The starting design was an antibody Fv modelled against an AraC family transcriptional regulator from Enterobacteriaceae. Its structures and every change in binding described here were computed, and none was observed experimentally.

Target: MSHQAIIQTLIEWIDEHIDQPLNIDVVAAKSGYSKWYLQRMFRAVMHQTLGDYIRQRRLLLAAEALRTTRRPIFDIAMDLGYVSQQTFSRVFRREFDRTPSDYRHNPSSMQATSY

Starting design: VH: QVQLQQSDAELVKPGASVKISCKASGYIFTGKYMHWVKQKPEQGLEWIGYIIPVLDFVKYNEKFKGKATLTADKSSSTAYMQLNSLTSEDSAVYFCKMTPGDYWGQGTTLTVSS VL: DIVMTQSQKFMSTSLGNRVSVTCKASQNVRNKLAWFQQKPGQSPKTLIYSASNRASGVPDRFTGSGSGTDFTLTINNVQSEDLAEYFCQQNDNYPWTFGGGTKLEIK

Backbone model:
Amino acid sequence: MSHQAIIQTLIEWIDEHIDQPLNIDVVAAKSGYSKWYLQRMFRAVMHQTLGDYIRQRRLLLAAEALRTTRRPIFDIAMDLGYVSQQTFSRVFRREFDRTPSDYRHNPSSMQATSY
Amino acid sequence: QVQLQQSDAELVKPGASVKISCKASGYIFTGKYMHWVKQKPEQGLEWIGYIIPVLDFVKYNEKFKGKATLTADKSSSTAYMQLNSLTSEDSAVYFCKMTPGDYWGQGTTLTVSS
Amino acid sequence: DIVMTQSQKFMSTSLGNRVSVTCKASQNVRNKLAWFQQKPGQSPKTLIYSASNRASGVPDRFTGSGSGTDFTLTINNVQSEDLAEYFCQQNDNYPWTFGGGTKLEIK
Repeated sequence: MSHQAIIQTLIEWIDEHIDQPLNIDVVAAKSGYSKWYLQRMFRAVMHQTLGDYIRQRRLLLAAEALRTTRRPIFDIAMDLGYVSQQTFSRVFRREFDRTPSDYRHNPSSMQATSY
Repeated sequence: QVQLQQSDAELVKPGASVKISCKASGYIFTGKYMHWVKQKPEQGLEWIGYIIPVLDFVKYNEKFKGKATLTADKSSSTAYMQLNSLTSEDSAVYFCKMTPGDYWGQGTTLTVSS
Repeated sequence: DIVMTQSQKFMSTSLGNRVSVTCKASQNVRNKLAWFQQKPGQSPKTLIYSASNRASGVPDRFTGSGSGTDFTLTINNVQSEDLAEYFCQQNDNYPWTFGGGTKLEIK
């Protein structure tokens, strides 16, 4: 099985379990590879770290939660593993061009101007 | 294996519109970004924007706002780019690119000719 | 927009030689720089990501170096299959921007 096929299978598993507690140790245990070898193989195929992939996937889950629930933004950030709401808001704004609060109230693709 | 299959080359008249498709196979569309890139001979590559299909969220290069419209159909794993009010400056090869990873469509040649 | 400049539009070399393709960013892009190879009639292919990391399947004769604003793709022991155009691209900020490309010929 090629490295690409191995990583593709792992990504499918990660995507199916993204709403659960996942960290590099859990994913490595599932894969049967050492954490170091898994990260090396993942990076070579995906051109980003495994941790960055999980964070990106969870950011999309956060956007869905903001649109579809009334959960406090703090709770969403903490459940997704951000160290603070400030960190979550900065990362979210970089990707979606608006704060989590602004996105919740207007989820359109239009960029919000901010000074 | 992930494969991106784009629609066939188009020859169109100025002022028309065209819709280019990019179908992903061998991969679930969820959690992915579909980028679009324009390549003109001698002018290199320009990023048009991306769509996140699960969110129906689009980000555009400001240069292409009003020119390009990005959409996706999650059930068919197909992304679309519509180009409006075509001029000769829109003649180019257009690529879709899916991230994360390094997956490119084969390109769609658009020729706008009077 | 961050302007990516490849001052060498055209380069010619012989088999086995070493060539260097340069790319300059108009502002600091950290290490968020990729190099692409595009052969005639084909889609681009990533050679280098994050300034210096080889993508899967890329021969080790391709190396990337630099950070901030000045970047170099070095091709050691040039082979006939290296006939292509090479582009740099920054992904530090949107919009993504590309260099104008450097065409490599093998004489």

Numbering is sequential along each chain. Binder residues are marked HC or LC; unmarked residues are the target's.

The Fv sat on a largely helical surface. In CDR-H2, HC I52, L55 and F57 covered a hydrophobic patch around L60 and F96. Nearby, HC Y33 and Y50 hydrogen-bonded to E95, and HC K59 paired with D97. CDR-H3 lay against M46, H47 and Y53, HC Y27 reached Q8 and I11, and the light chain met R43, A44 and H47. Each step was compared with the parent, the best design up to that point.

## Step 1: HC 55 and 101

HC L55->E + HC G101->V had a negative predicted effect. The leucine had packed against L60, A63, E64 and F96. Glutamate kept only A63 of these, adding a salt bridge to R67 and a hydrogen bond to Y103, while the CDR-H3 valine settled against M46. The polar gains may not have repaid the lost hydrophobic cover.

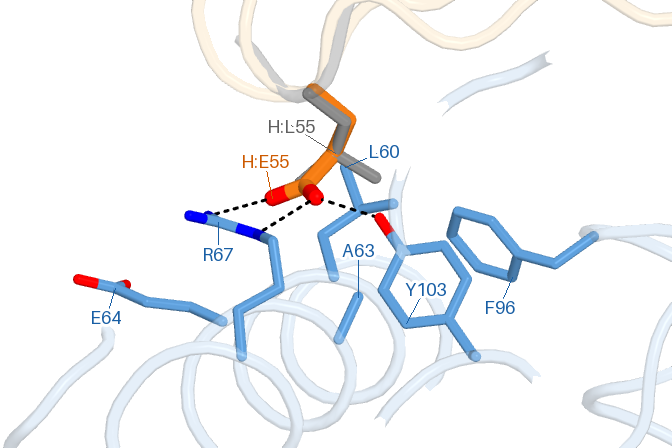
HC L55->E (old side chain gray, new orange) with target L60, A63, E64, R67, F96 and Y103 (blue). Here and below, any dashes link polar atoms that lie close in one sampled model; only those that persist from model to model count as bonds in the text.

## Step 2: HC 27 and 50

For HC Y27->R + HC Y50->K, the predicted effect was negative. In CDR-H1, arginine gave up the tyrosine's packing on Q8 and I11. Lysine replaced a hydrogen bond to the E95 backbone with a salt bridge to that residue. Charge pairs must offset the cost of shedding water, so this was not necessarily a gain.

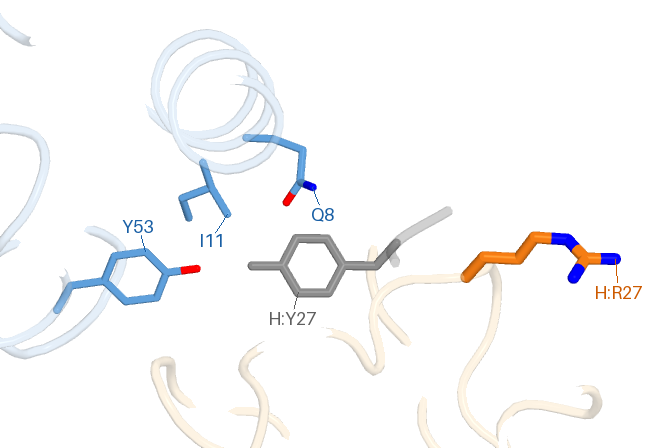
HC Y27->R with target Q8, I11 and Y53.

## Step 3: HC 32 and 57

HC K32->S + HC F57->I gave a positive predicted effect and became the parent. HC 32 had no stable contact in either form. Isoleucine kept the phenylalanine's contact with F96 and added Y103. The pose shifted: HC L55 left F96, but its backbone bonded to Y103, and the HC D56 backbone bonded to S109. The smaller, branched side chain may have let CDR-H2 seat better.

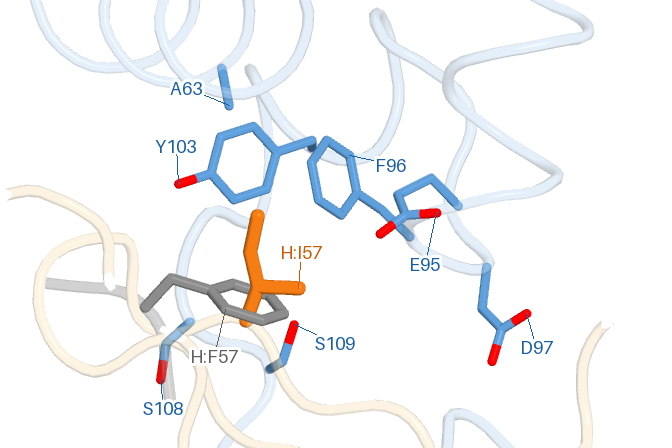
HC F57->I with target F96, Y103 and S109.

## Step 4: HC 100 and 101

The predicted effect of HC P100->W + HC G101->L was negative. Tryptophan reached beyond the proline's M46 contact to Y53, R57 and L60, and hydrogen-bonded to Q56. Leucine packed on M46 but lost the glycine's backbone bond to it. The shape of CDR-H3 may have mattered more than added bulk.

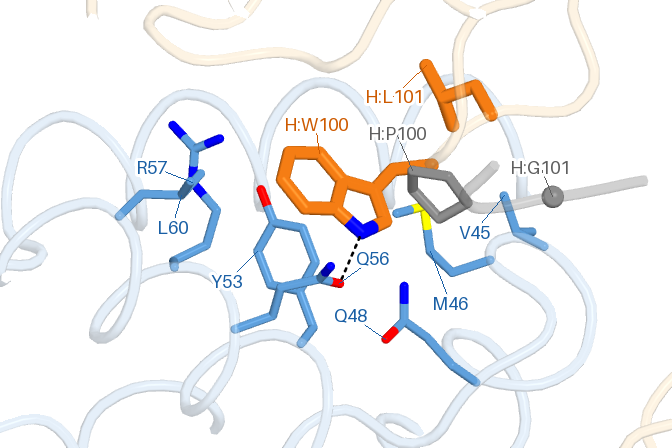
HC P100->W + HC G101->L with target M46, Y53, Q56, R57 and L60.

## Step 5: HC 31 and 55

HC G31->M + HC L55->T was negative in its predicted effect. Methionine packed against R57, L60 and L61, where glycine had only grazed L60. The shorter threonine kept A63 but lost L60 and E64. The pose moved, and HC K59 lost its backbone bond to R94 and its packing on D97. Reduced cover at HC 55 was again a plausible cost.

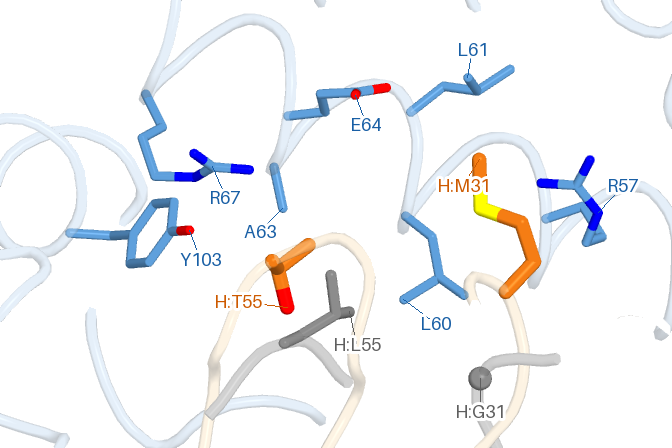
HC G31->M + HC L55->T with target R57, L60, L61, A63 and E64.

## Step 6: HC 55 and LC 94

With HC L55->R + LC Y94->H, the predicted effect was strongly negative. No reliable pose emerged, so the new contacts were unknown. In the parent, the CDR-L3 tyrosine packed against E95 and hydrogen-bonded to it. Arginine might have suited the leucine's site poorly, bringing positive charge near both L60 and R67.

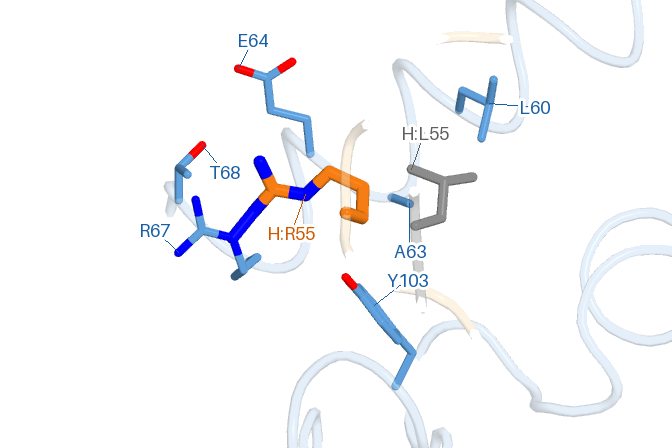
HC L55->R with target L60, A63, E64 and R67.

## Step 7: HC 27 and LC 49

The predicted effect was positive for HC Y27->N + LC Y49->N, the next parent. HC 27 lost its contacts with Q4 and Q8, which therefore seemed dispensable. At framework position LC 49, tyrosine had packed on R43, H47 and Q48. Asparagine kept H47 and bonded to the R43 backbone, while LC N53 gained packing on R43. Removing the ring may have let the light chain fit more closely.

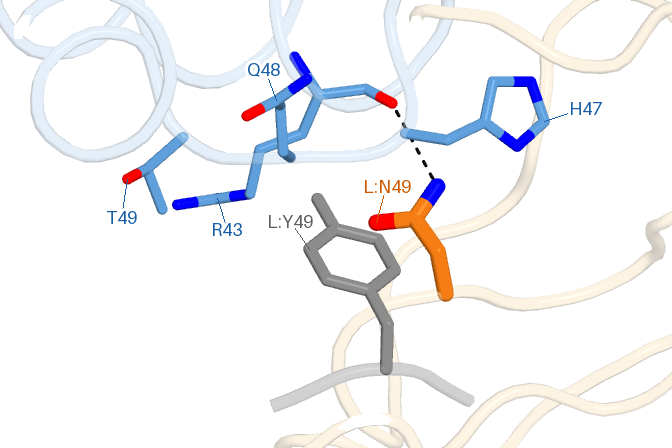
LC Y49->N with target R43, H47 and Q48.

## Step 8: HC 100 and LC 56

HC P100->T + LC S56->M produced a negative predicted effect. Threonine kept M46 but lost the proline's Y53 contact, and the HC G101 backbone bond to M46 disappeared. In CDR-L2, methionine packed on H3 and A44 but could not supply serine's side-chain hydrogen bond to the A44 backbone. Either loss could have contributed.

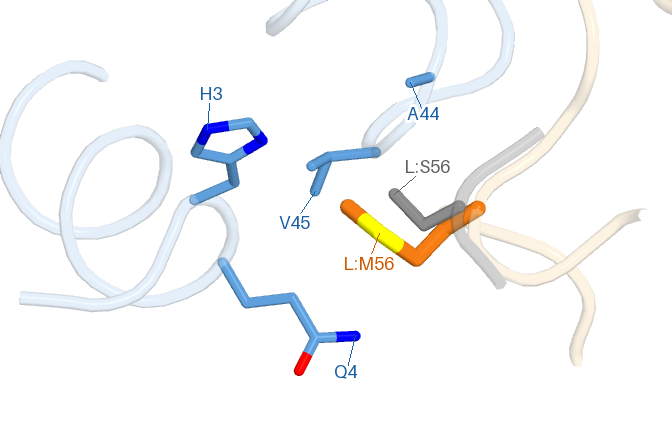
LC S56->M with target H3 and A44.

## Step 9: HC 33 and LC 55

HC Y33->K + LC A55->T had a strongly negative predicted effect. The complex could not be modelled with confidence. The tyrosine had packed against Q56 and E95 and hydrogen-bonded to E95, whereas the alanine only brushed A44 and H47. Losing the ring was the likelier cause, although crowding by threonine remained possible.

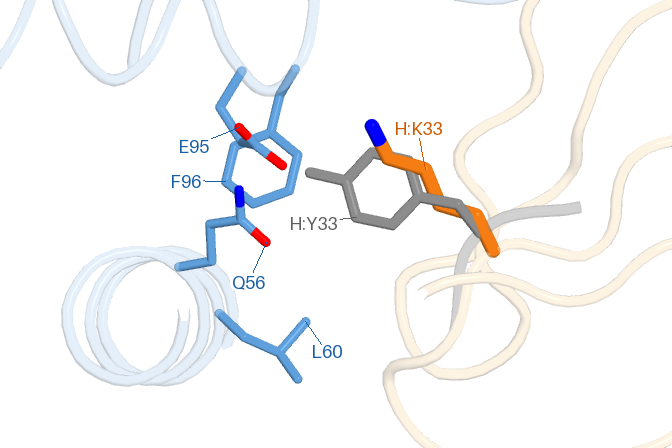
HC Y33->K with target Q56, L60, E95 and F96.

## Step 10: HC 100 and LC 49

For HC P100->G + LC N49->Y, the predicted effect was large and negative. Glycine lost Y53 and hardly reached M46. The restored tyrosine packed on R43, while LC N53 lost that contact. Two backbone bonds also vanished, HC G101 to M46 and LC S56 to A44. Proline's rigid ring may have been holding CDR-H3 in shape.

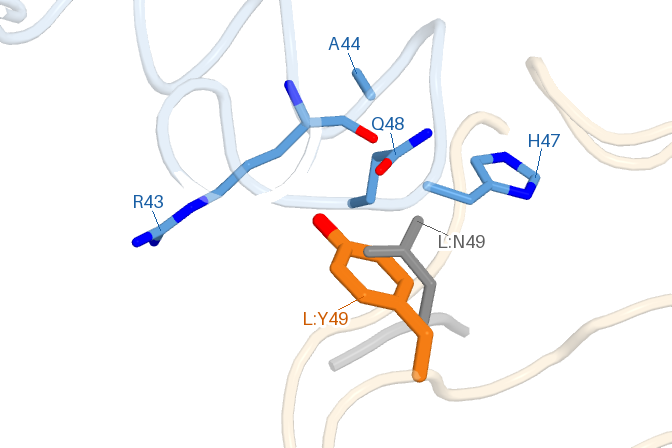
LC N49->Y with target R43, A44, H47 and Q48.

## Step 11: HC 52 and LC 56

A strongly negative predicted effect followed HC I52->F + LC S56->D. Phenylalanine touched L60 and F96, as isoleucine had. Aspartate gained a hydrogen bond to H3 but lost serine's side-chain bond to the A44 backbone. Elsewhere, HC L55 lost packing on E64, and LC Y94 on E95. These modest changes did not readily explain so large a drop.

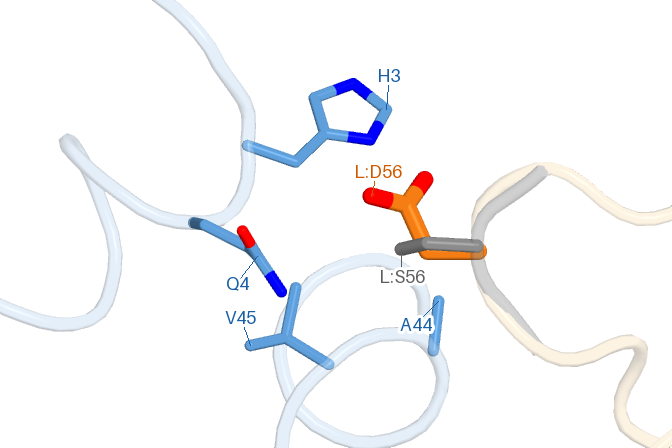
LC S56->D with target H3 and A44.

## Step 12: HC 29 and 51

HC F29->I + HC I51->H had a positive predicted effect and was carried forward. In CDR-H1, isoleucine kept the phenylalanine's contact with I11 but lost M46. HC 51 made no lasting target contact before or after. The contacts did not explain the gain; a change in loop support was one possibility.

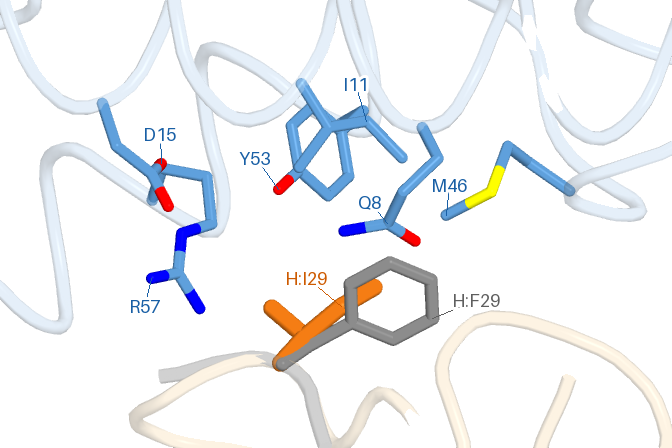
HC F29->I with target I11 and M46.

## Step 13: HC 57 and LC 32

The predicted effect of HC I57->F + LC K32->N was strongly negative. Phenylalanine kept F96 but lost Y103. HC I52 left F96 as HC L55 regained it, and the HC L55 backbone lost its bonds to R67 and Y103. This partly undid step 3, supporting isoleucine here, but asparagine also removed the CDR-L1 salt bridge to D52.

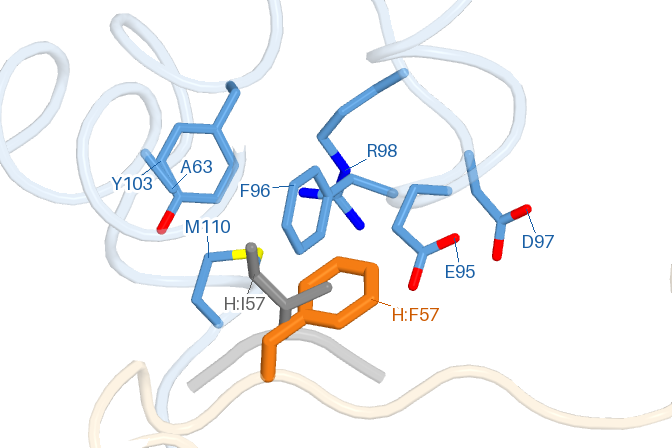
HC I57->F with target F96 and Y103.

## Step 14: HC 55 and LC 49

HC L55->R + LC N49->Y gave a large negative predicted effect. No dependable pose was found. The substitutions removed the leucine covering L60, A63 and E64 and the asparagine beside R43 and H47. Tyrosine at LC 49 had allowed a pose in step 10, so suspicion fell on the arginine, as in step 6.

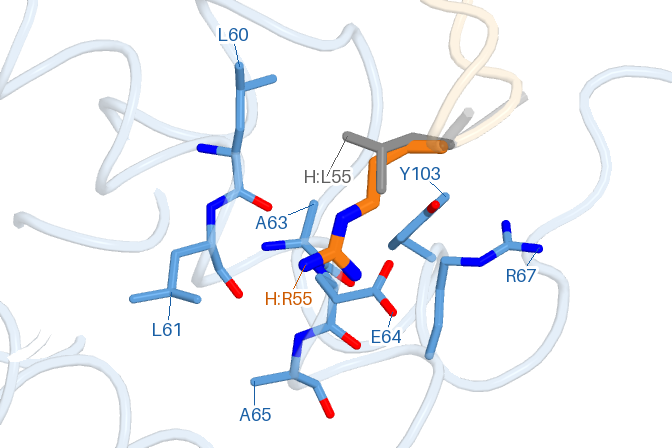
HC L55->R, laid onto the parent's pose, with target L60, A63, E64 and R67.

## Step 15: HC 33 and 57

With HC Y33->T + HC I57->M, the predicted effect was strongly negative. The placement was too uncertain to assign contacts. Threonine was probably too short to reproduce the tyrosine's hold on Q56 and E95, and flexible methionine may have fitted F96 and Y103 less well than isoleucine.

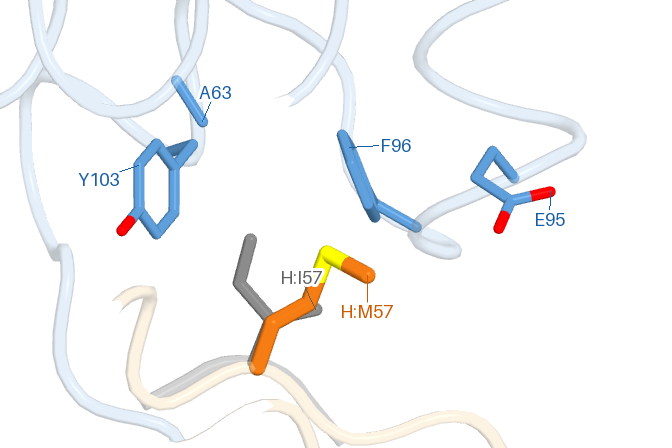
HC I57->M, laid onto the parent's pose, with target F96 and Y103.

## What the predictions favored

The best design came from step 12 and carried HC Y27->N + HC F29->I + HC K32->S + HC I51->H + HC F57->I + LC Y49->N. Its interface was confidently modelled, and its predicted binding was far better than the start's.

Final design: VH: QVQLQQSDAELVKPGASVKISCKASGNIITGSYMHWVKQKPEQGLEWIGYHIPVLDIVKYNEKFKGKATLTADKSSSTAYMQLNSLTSEDSAVYFCKMTPGDYWGQGTTLTVSS VL: DIVMTQSQKFMSTSLGNRVSVTCKASQNVRNKLAWFQQKPGQSPKTLINSASNRASGVPDRFTGSGSGTDFTLTINNVQSEDLAEYFCQQNDNYPWTFGGGTKLEIK

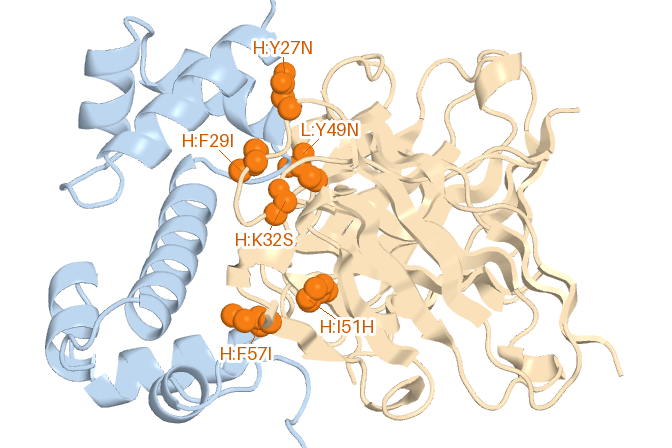
The whole final complex, with the target pale blue, the binder pale orange and side chains that differ from the start as orange spheres.

Because substitutions came in pairs, preferences at single positions remained inferences. The predictions favored branched aliphatic side chains at HC I52, L55 and I57, covering L60, A63, F96 and Y103. Around E95 they favored tyrosines at HC 33, HC 50 and LC 94, with lysines pairing nearby charges: HC K59 with D97 and LC K32 with D52. The stretch from R43 to H47 suited compact residues and hydrogen bonds to its backbone, supplied by HC P100 and G101 and LC N49 and S56.

The predictions argued against charged or shorter residues at HC 55, aromatic rings at HC 52 or 57, replacing HC Y33, and adding bulk to CDR-H3, even when it brought more contacts.